# Mutating a nanobody against a TIGR02444 family protein

The target is a TIGR02444 family protein from Gammaproteobacteria.

Target sequence: MNLWEFSLSVYGKSGVPDACLTLQNSHGLDVNLVLFCLWLATDSRCLAGAEVEEAIALSNAWRQKMISPLRALRTEMKEWPSEESVSAFSRRTDFEELRNKVKAVELEAERWQQQMLTSLVGRSQTSEDNNLRGFSASLDLIAAQSKSCERAWNESIVFIADAHSDDFGKKVRSVLSPFQSNR

Starting nanobody, numbered sequentially: QVQLVESGGGSVQAGGSLRLSCAASGNTDSIYTMGWFRQAPGKEREGVAALLPLGGTTYYADSVKGRFTVSLDNAKNTVYLQMNSLKPEDTALYYCAADQFSPGRNWPDDDDYLYWGQGTQVTVSA

The predicted pose of the binder on its target:
């Protein structure tokens, strides 16, 4: 099961889309990076800290340079130019079709982020992570780039893990338990 | 490329029922969510109901919960919206929408859906 297939599998379970939105909108976490860490953890694997930092840097650069500008363009095309100004170029429906092509490119750029993460794993040495301490450390690195409260988002992570399997959910809950340091 | 065709719109009295259909064709294997949106004149388009993923969890706007039901016929690549206990405020142009999977995209945000039908009119008389 690759990262894309894993992501589809967990999103098929009730409440997972809402948990991912909570991670993104309330905690500022990159859902693709969270799913990437969970995916490696399902196979008892993790990346070294330097390689996790590389995954974060590649993802942030890709999002900043490609995805964000496309979204900003798509948003601007919703507000400007005026309907009358568009009529000077083409029909309004043709302009909306052009905006839809920008939306399609933005969506493809989101998929490319997962491909970049998968490629990084393919060219990296992964470590055994049976106790999921590597997974927890990876999440700490991801969270360090957001202003989120780690306590508040842990339950969303466990919820997604439970959607993969009961056994995996139990393992993730164990490593993210309330007895662990919040640092 | 995916094409969506809505049908089943029409005029009914308040308290009546309608069933909308949305048939998907083209590269339907790429579709992981389908939903219904509506737009009343002079209003913004709003989410009504969705399957996310297809064959999975159903989502509903609070204003239609308990009255509307979204369902899927996989054999026909068709999503239905059963609308019961219709009210005049349900009068709108109803759109079928579909999208490929992308983590972090949101129902009910219409800007997160790539494929759209042309819409079918529903009119509910007082």
């Amino acid at each position: 099961m690759n990262l894309w297939e894993f992501s589809l599998s967990v999103y098929g379970k009730s409440g997972v889309p809402d948990a991912c939105l909570t991670l993104q909108n309330s905690h500022g976490l990159d859902v693709n990076l969270v799913l990437f860490c969970l995916w490696l953890a399902t196979d008892s694997r993790c990346l070294a800290g330097a390689e996790v930092e590389e995954a974060i840097a590649l993802s942030n650069a890709w999002r900043q340079k490609m995805i964000s500008p496309l979204r900003a363009l798509r948003t601007e095309m919703k507000e400007w130019p005026s309907e009358e100004s568009v009529s000077a170029f083409s029909r309004r429906t043709d302009f909306e079709e052009l905006r839809n092509k920008v939306k399609a490119v933005e969506l493809e750029a989101e998929r490319w982020q997962q491909q970049m993460l998968t490629s990084l794993v393919g060219r990296s040495q992964t470590s055994e992570d049976n106790n999921l301490r590597g997974f927890s450390a990876s999440l700490d690195l991801i969270a360090a780039q957001s202003k989120s409260c780690e306590r508040a988002w842990n339950e969303s992570i466990v919820f997604i893990a439970d959607a993969h399997s009961d056994d995996f959910g139990k393992k993730v809950r164990s490593v993210l338990s309330p007895f662990q340091s919040n640092r | 490329q995916v094409q969506l065709v809505e049908s089943g719109g029409g005029s009914v009295q308040a308290g009546g029922s309608l069933r909308l259909s949305c048939a998907a064709s083209g590269n339907t294997d790429s579709i992981y969510t389908m939903g219904w949106f509506r737009q009343a004149p002079g209003k913004e388009r709003e989410g009504v109901a969705a399957l996310l993923p297809l064959g999975g969890t159903t989502y509903y706007a609070d204003s239609v919960k308990g009255r509307f039901t979204v369902s899927l016929d996989n054999a026909k690549n068709t999503v239905y919206l059963q609308m019961n206990s219709l009210k005049p405020e349900d009068t709108a142009l109803y759109y079928c929408a579909a999208d490929q999977f992308s983590p972090g995209r949101n129902w009910p945000d219409d800007d997160d859906y790539l494929y759209w039908g042309q819409g079918t009119q529903v009119t509910v008389s007082a």

All structures and outcomes here were computed rather than measured, with each effect judged by comparing predicted interfaces.

## 1. Y59E

Y59, in the nanobody's CDR2, only grazed target G15, P17 and D18. The mutant was predicted to bind worse than the baseline, the best design so far, which at this point was the starting nanobody. It could not be placed reliably on the target. Repulsion between the glutamate and target D18 may have contributed, as may the loss of the ring.

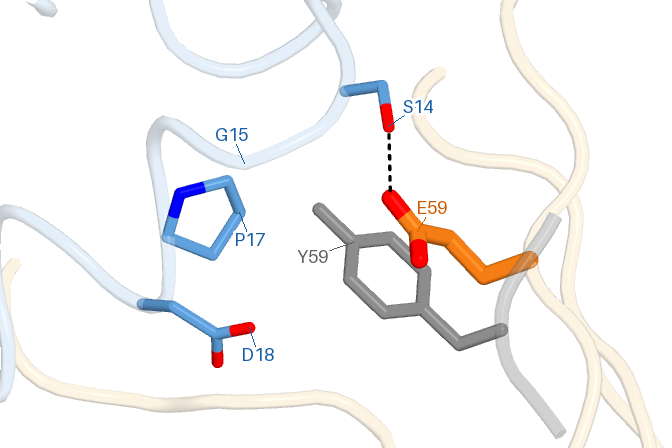
Y59E beside target G15, P17 and D18, with the old side chain gray, the new one orange and target residues blue. Throughout, dashed lines are the polar contacts of just the one model drawn; some don't hold up in repeat predictions, and the text doesn't count them.

## 2. Y59N + P103Y

Y59 was changed along with P103, a CDR3 residue resting against target Y11 and L35. This pair was predicted to bind far worse, with no dependable binding mode. Tyrosine may be too bulky for the proline's site, though the two effects could not be separated.

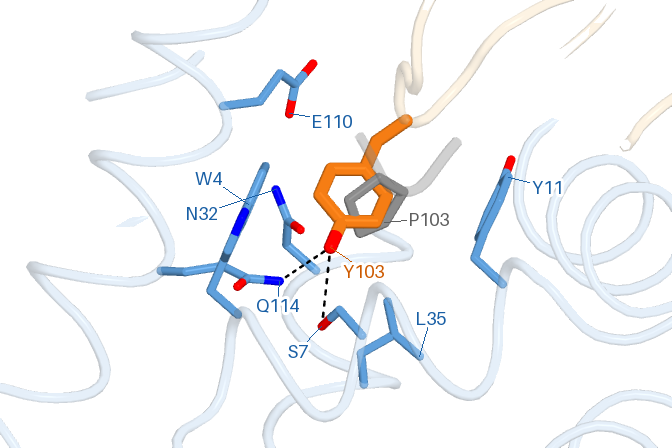
P103Y among target W4, Y11, N32 and L35.

## 3. T57N + R105W + L114T

In CDR2, T57 lay against target S14 and hydrogen-bonded to its backbone. In CDR3, R105 formed a salt bridge with target E106 while close to the like-charged R71 and R74, and L114 touched target K103 and A104 and made a backbone hydrogen bond to N100.

Predicted binding was far worse, and the complex became uncertain. Removing a salt bridge while disturbing other contacts may have outweighed any relief from charge repulsion.

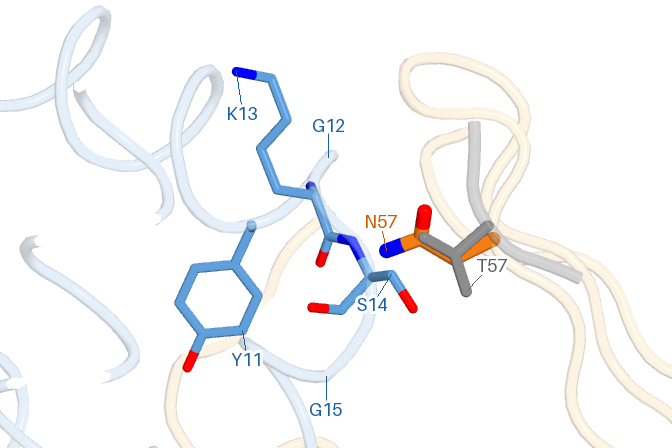
T57N near target G12, K13 and S14.

## 4. Y32F

Y32 in CDR1 leaned on target L8. Without its hydroxyl, the nanobody was predicted to bind better, and this mutant became the baseline.

F32 reached target Y11 as well as L8, probably because a purely nonpolar ring settles more easily into this hydrophobic patch. Elsewhere, binder P103 gained contact with target N32, and binder D112 paired with target R74 as D111 lost its salt bridges to R74 and R99.

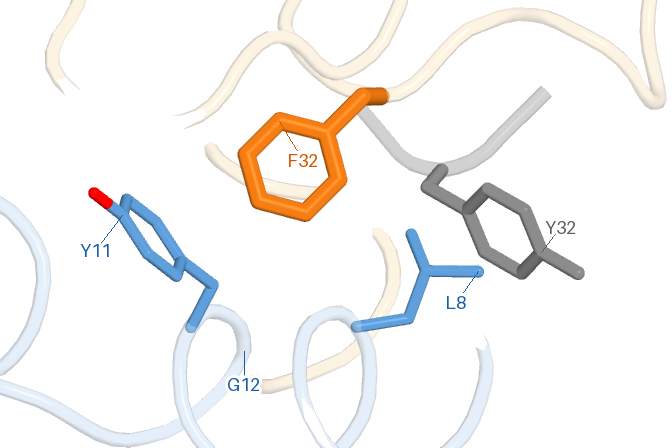
Y32F next to target L8, Y11 and G12.

## 5. P53R + G55Y + N106Y

In CDR2, P53 had no lasting target contact and G55 only brushed target G12, while N106 in CDR3 touched target L21. Together the mutations were predicted to bind better, and all three were carried forward.

Y55 spread over target S9, G12 and K13. Y106 kept the L21 contact and added packing and a hydrogen bond with target D18, while R53 found no regular partner. Binder D111 also regained its salt bridges to target R74 and R99. The surface covered by the tyrosines plausibly drove the gain, although neither was added alone.

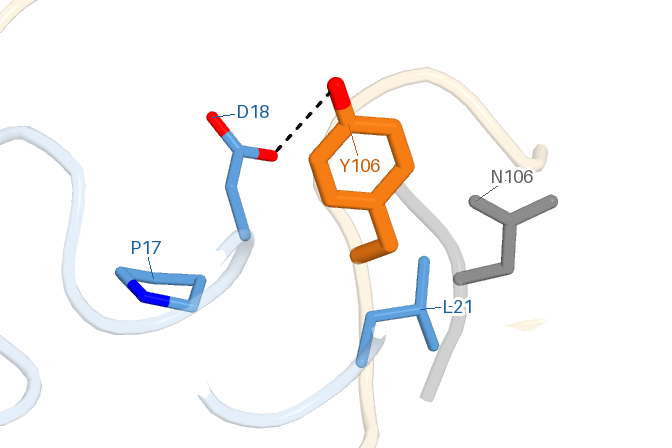
N106Y alongside target P17, D18 and L21.

## 6. Y59T + F101I + S102K

Y59 now hydrogen-bonded to the backbone of target G15. In CDR3, F101 nestled among target W4, S7, L8 and Y11, and S102 skimmed Y11, L107 and E110.

The mutant was predicted to bind far worse and had no trustworthy placement. Isoleucine may fill the aromatic site poorly, and lysine may crowd the loop, but the change at 59 could also have mattered.

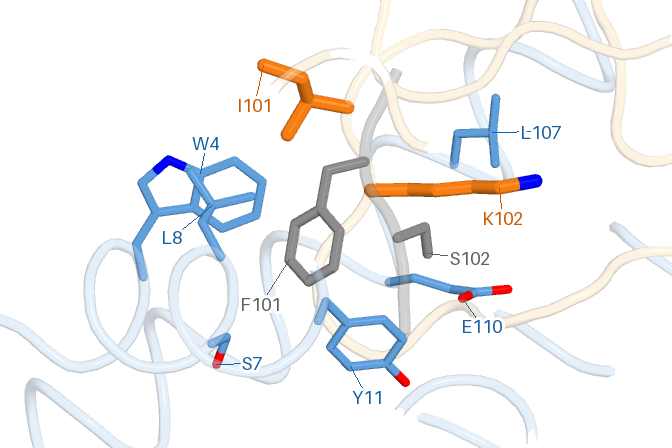
F101I and S102K with target W4, L8, Y11, L107 and E110.

## 7. F32L

F32 covered target L8, Y11 and G12. With leucine there, predicted binding was far worse and no reliable complex emerged. Hydrophobicity alone was evidently not enough: the patch seems to need the breadth of a flat ring.

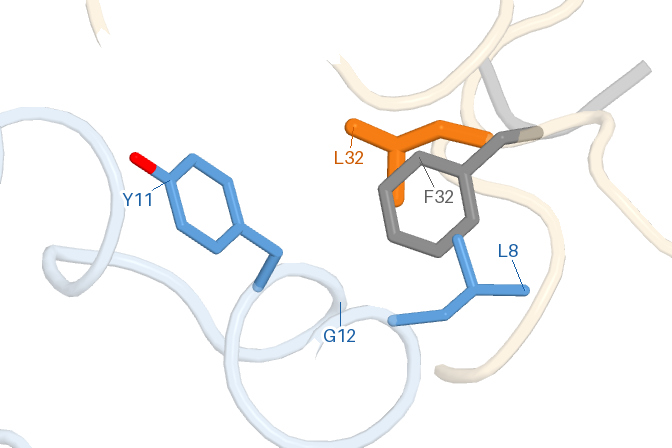
F32L facing target L8, Y11 and G12.

## 8. L54V + F101I + P103S

L54 in CDR2 lightly touched target L8 and S9. F101 occupied its site by target W4, S7, L8 and Y11, with P103 against Y11 and L35.

This combination was predicted to bind far worse, leaving the nanobody's position unresolved. Losing both the aromatic ring and the rigid proline may have undone the fit of CDR3. As in mutant 6, F101I was a suspect but was not isolated.

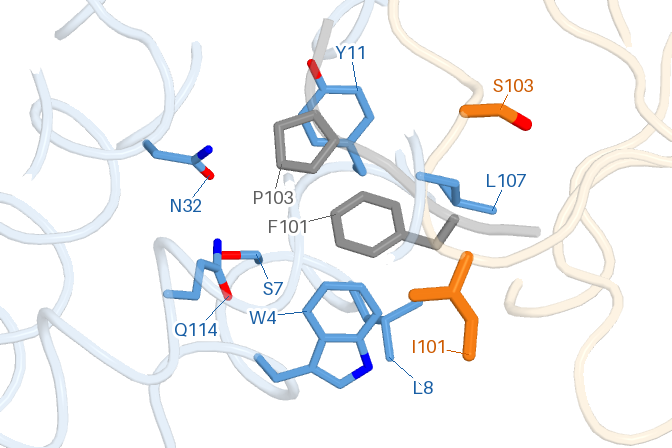
F101I and P103S overlaid on the baseline's pose, near target W4, L8, Y11 and N32.

## 9. P103A + G104L + Y113E

All three positions lay in CDR3. P103 contacted target Y11 and L35, while G104 and Y113 made backbone hydrogen bonds to target Y11 and K103, respectively.

Far worse binding was predicted, without a credible docking arrangement. Backbone bonds can survive a side-chain swap, so an altered loop shape or crowding by leucine may have been responsible.

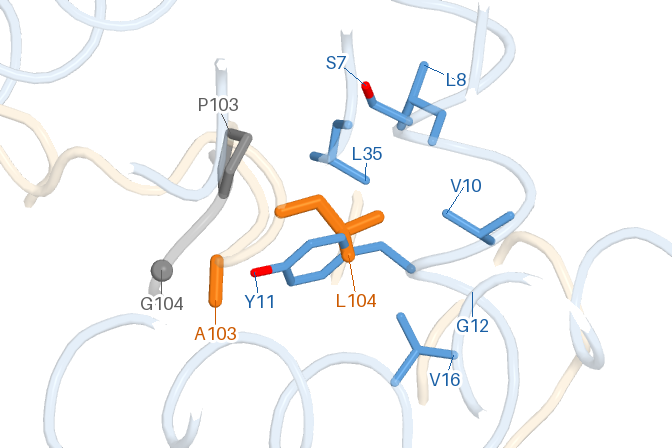
P103A and G104L overlaid on the baseline's pose, near target L8, Y11 and L35.

## 10. Y55N + D110N

Y55 lay across target S9, G12 and K13, whereas D110 in CDR3 had only glancing contact with target K78 and K103. The mutant was predicted to bind far worse.

N55 touched only target G12, hydrogen-bonding to its backbone, and N110 had no persistent contact. The nanobody shifted, and its T57 lost its hold on target G12 and S14. A small amide probably could not replace the ring, though removing a negative charge near the lysines may have added to the loss.

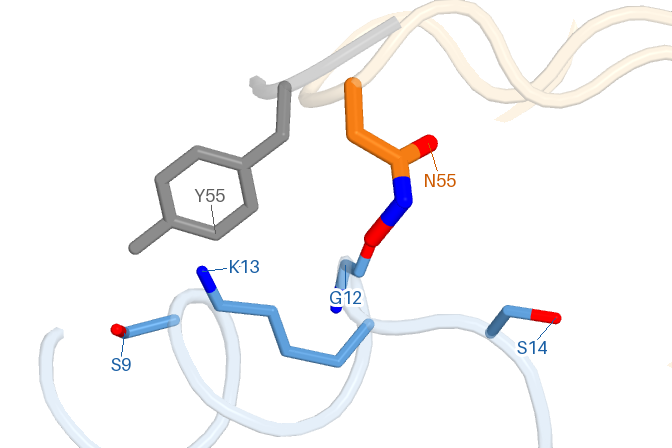
Y55N by target S9, G12 and K13.

## 11. Q100E + G104N

Q100 in CDR3 rested on target L107, and G104 made its backbone hydrogen bond to target Y11. The pair was predicted to bind better and became the new baseline.

E100 kept the L107 contact, and N104 met target E110, forming a hydrogen bond. The backbone of binder R105 now bonded to target Y11, while binder L54 and Y106 gained contact with target L8 and P17, respectively. Asparagine may suit this spot because it adds a polar group while tolerating glycine-like backbone angles, but its share of the gain was unknown.

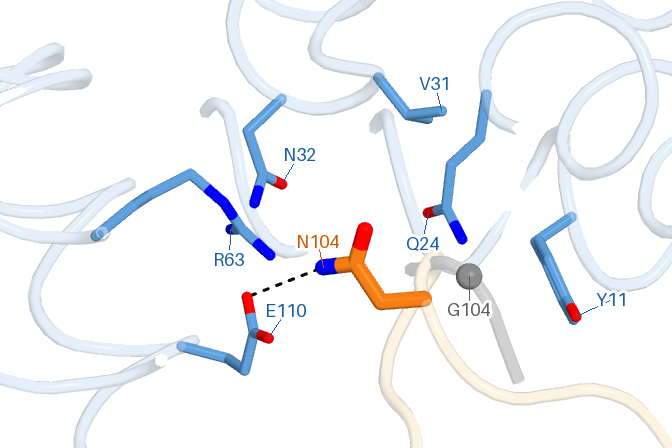
G104N among target Y11, Q24, V31 and E110.

## 12. Y55W

Y55 still covered target S9, G12 and K13, now with a hydrogen bond to S9. Tryptophan in its place was predicted to bind far worse.

W55 touched the same residues and bonded to the S9 backbone, so its own contacts did not explain the drop. However, binder L54 lost target L8, and binder Y59 and Y106 lost target P17. The larger ring may have nudged the surrounding interface out of place.

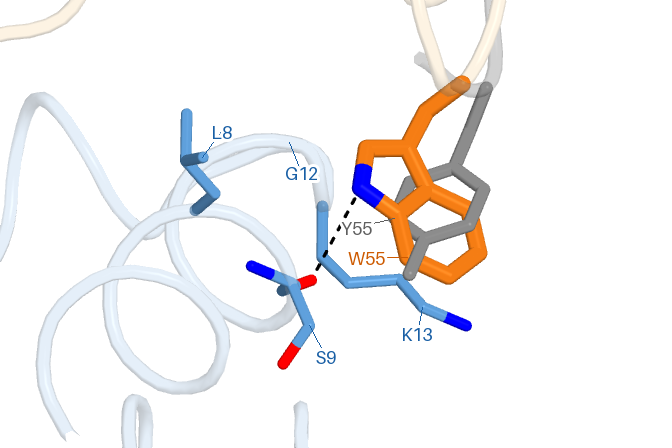
Y55W against target L8, S9, G12 and K13.

## 13. L54T + L114I

L54 touched target L8. L114 sat against target K103 and A104, with its backbone bonded to N100. Predicted binding was essentially unchanged, so the baseline was kept.

Both replacements preserved those contacts, and binder L52 and P103 picked up target Y11 and V31, respectively. Positions 54 and 114 appeared to tolerate these modest changes.

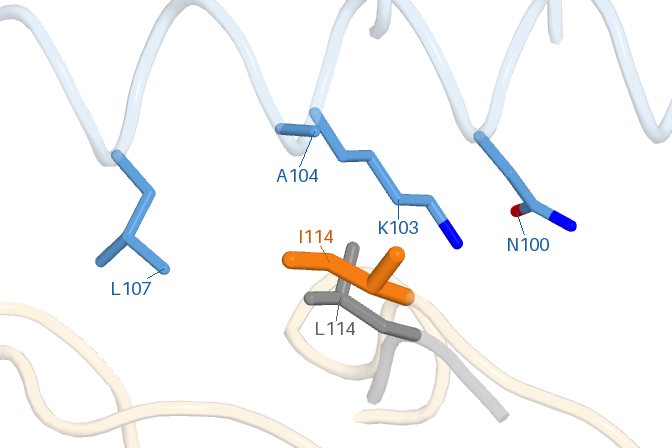
L114I beside target N100, K103 and A104.

## 14. Y55F + D111G + L114F

Y55 covered target S9, G12 and K13 and hydrogen-bonded to S9. D111 in CDR3 formed salt bridges with target R74, R99 and K103, and L114 held its contacts with N100, K103 and A104. The triple mutant was predicted to bind far worse.

F55 lay on target L8, S9 and G12 without a hydrogen bond, G111 lost touch with the target, and F114 stayed in contact but lost the backbone bond. Binder D112 paired with target R74, apparently without making up the deficit. The missing D111 salt bridges were one likely cause among several.

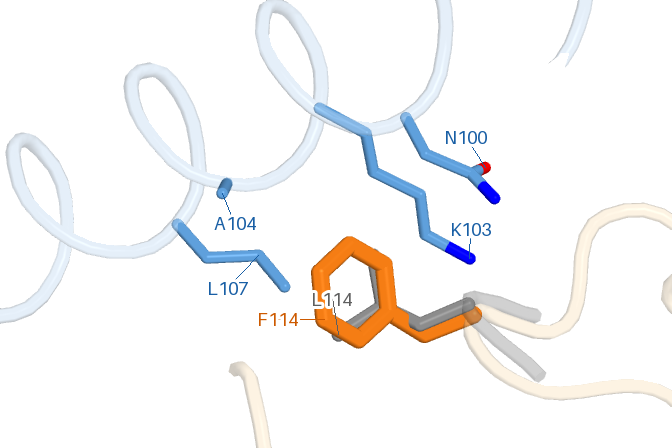
L114F near target N100, K103, A104 and L107.

## 15. L52G + D99M + S102G

L52 in CDR2 contacted target G12. In CDR3, D99 had no consistent target partner, and S102 grazed target Y11, L107 and E110. This mutant was predicted to bind better and replaced the baseline.

The new residues themselves offered little: G52 and M99 made no sustained contact, and G102 only brushed target W4, Y11 and L107. Binder N104, however, gained a backbone hydrogen bond to target Y11, plus packing and a hydrogen bond with Q24. The mutations may have let CDR3 seat more closely, outweighing the loss of binder Y59's contacts with target G15 and P17.

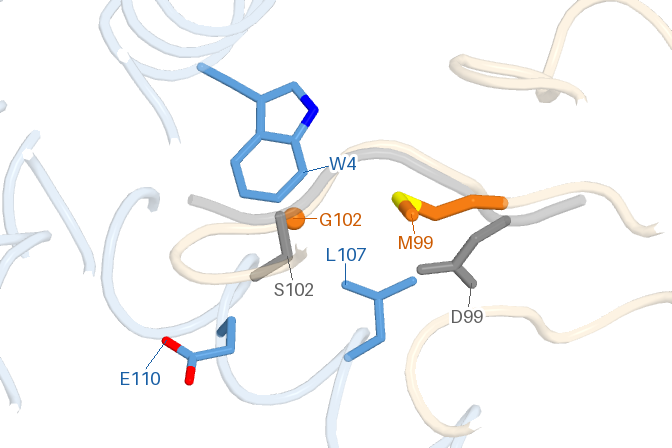
S102G and D99M with target W4, L107 and E110.

## 16. Y55S

Y55 lay over target S9, G12 and K13, now bonding to the S9 backbone. Serine was predicted to bind far worse.

S55 hydrogen-bonded to the backbone of target G12 but provided none of the ring's packing, and binder T57 lost its own bond to G12. A hydroxyl without the ring's reach and surface seemed insufficient.

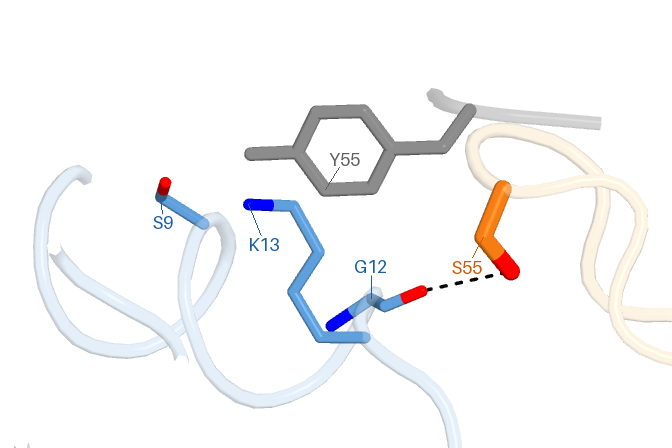
Y55S next to target S9, G12 and K13.

## 17. F32Y + Y55F

This mutant added a hydroxyl to F32, which touched target L8, Y11 and G12, and removed one from Y55, which covered target S9, G12 and K13. It was predicted to bind far worse.

Y32 retained only L8, mirroring the change seen in mutant 4. F55 kept its packing but lost the S9 hydrogen bond, and binder N104 lost its bond to target Y11 and its packing against Q24. Both swaps may have hurt, though only position 32 had been compared this way on its own.

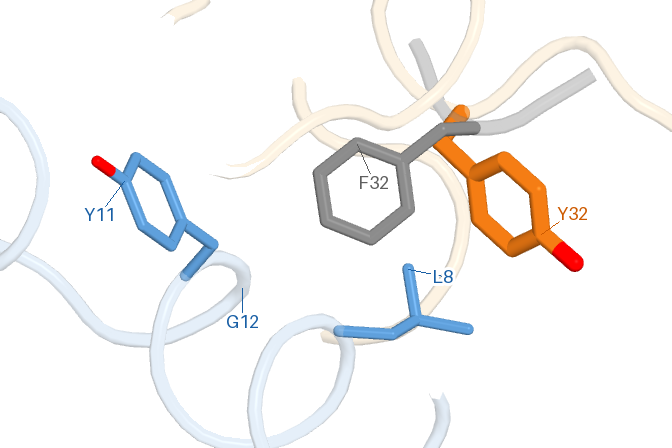
F32Y by target L8, Y11 and G12.

## The final design

Mutant 15 was the best overall and was predicted to bind far better than the starting nanobody. It carried Y32F + L52G + P53R + G55Y + D99M + Q100E + S102G + G104N + N106Y.

Final sequence: QVQLVESGGGSVQAGGSLRLSCAASGNTDSIFTMGWFRQAPGKEREGVAALGRLYGTTYYADSVKGRFTVSLDNAKNTVYLQMNSLKPEDTALYYCAAMEFGPNRYWPDDDDYLYWGQGTQVTVSA

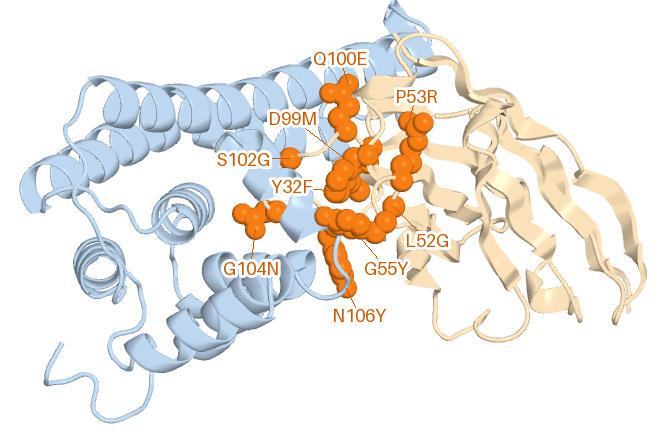
The whole final complex, with the target pale blue, the nanobody pale orange and side chains that differ from the start as orange spheres.

## What this target wants from a binder

The predictions favored well-fitted aromatic rings along the target helix spanning W4 to G12. The clearest evidence was for phenylalanine at binder position 32, over target L8 and Y11, and tyrosine at 55, over S9, G12 and K13. Tyrosine or leucine at 32 and tryptophan or serine at 55 all fared worse, so size and hydroxyl placement appeared to matter.

In CDR3, the predictions favored keeping F101 and P103 against the target's W4 region and an acidic D111 facing R74, K78 and R99, although these were only ever changed in combination. The favored design also had a compact polar N104 by target Y11 and Q24, Y106 on L21, and backbone hydrogen bonds from 113 and 114 to target K103 and N100.

Modest changes at binder positions 54 and 114 were tolerated. The predictions argued against glutamate at 59 and against combinations that removed the F101 ring, the P103 proline or the D111 charge.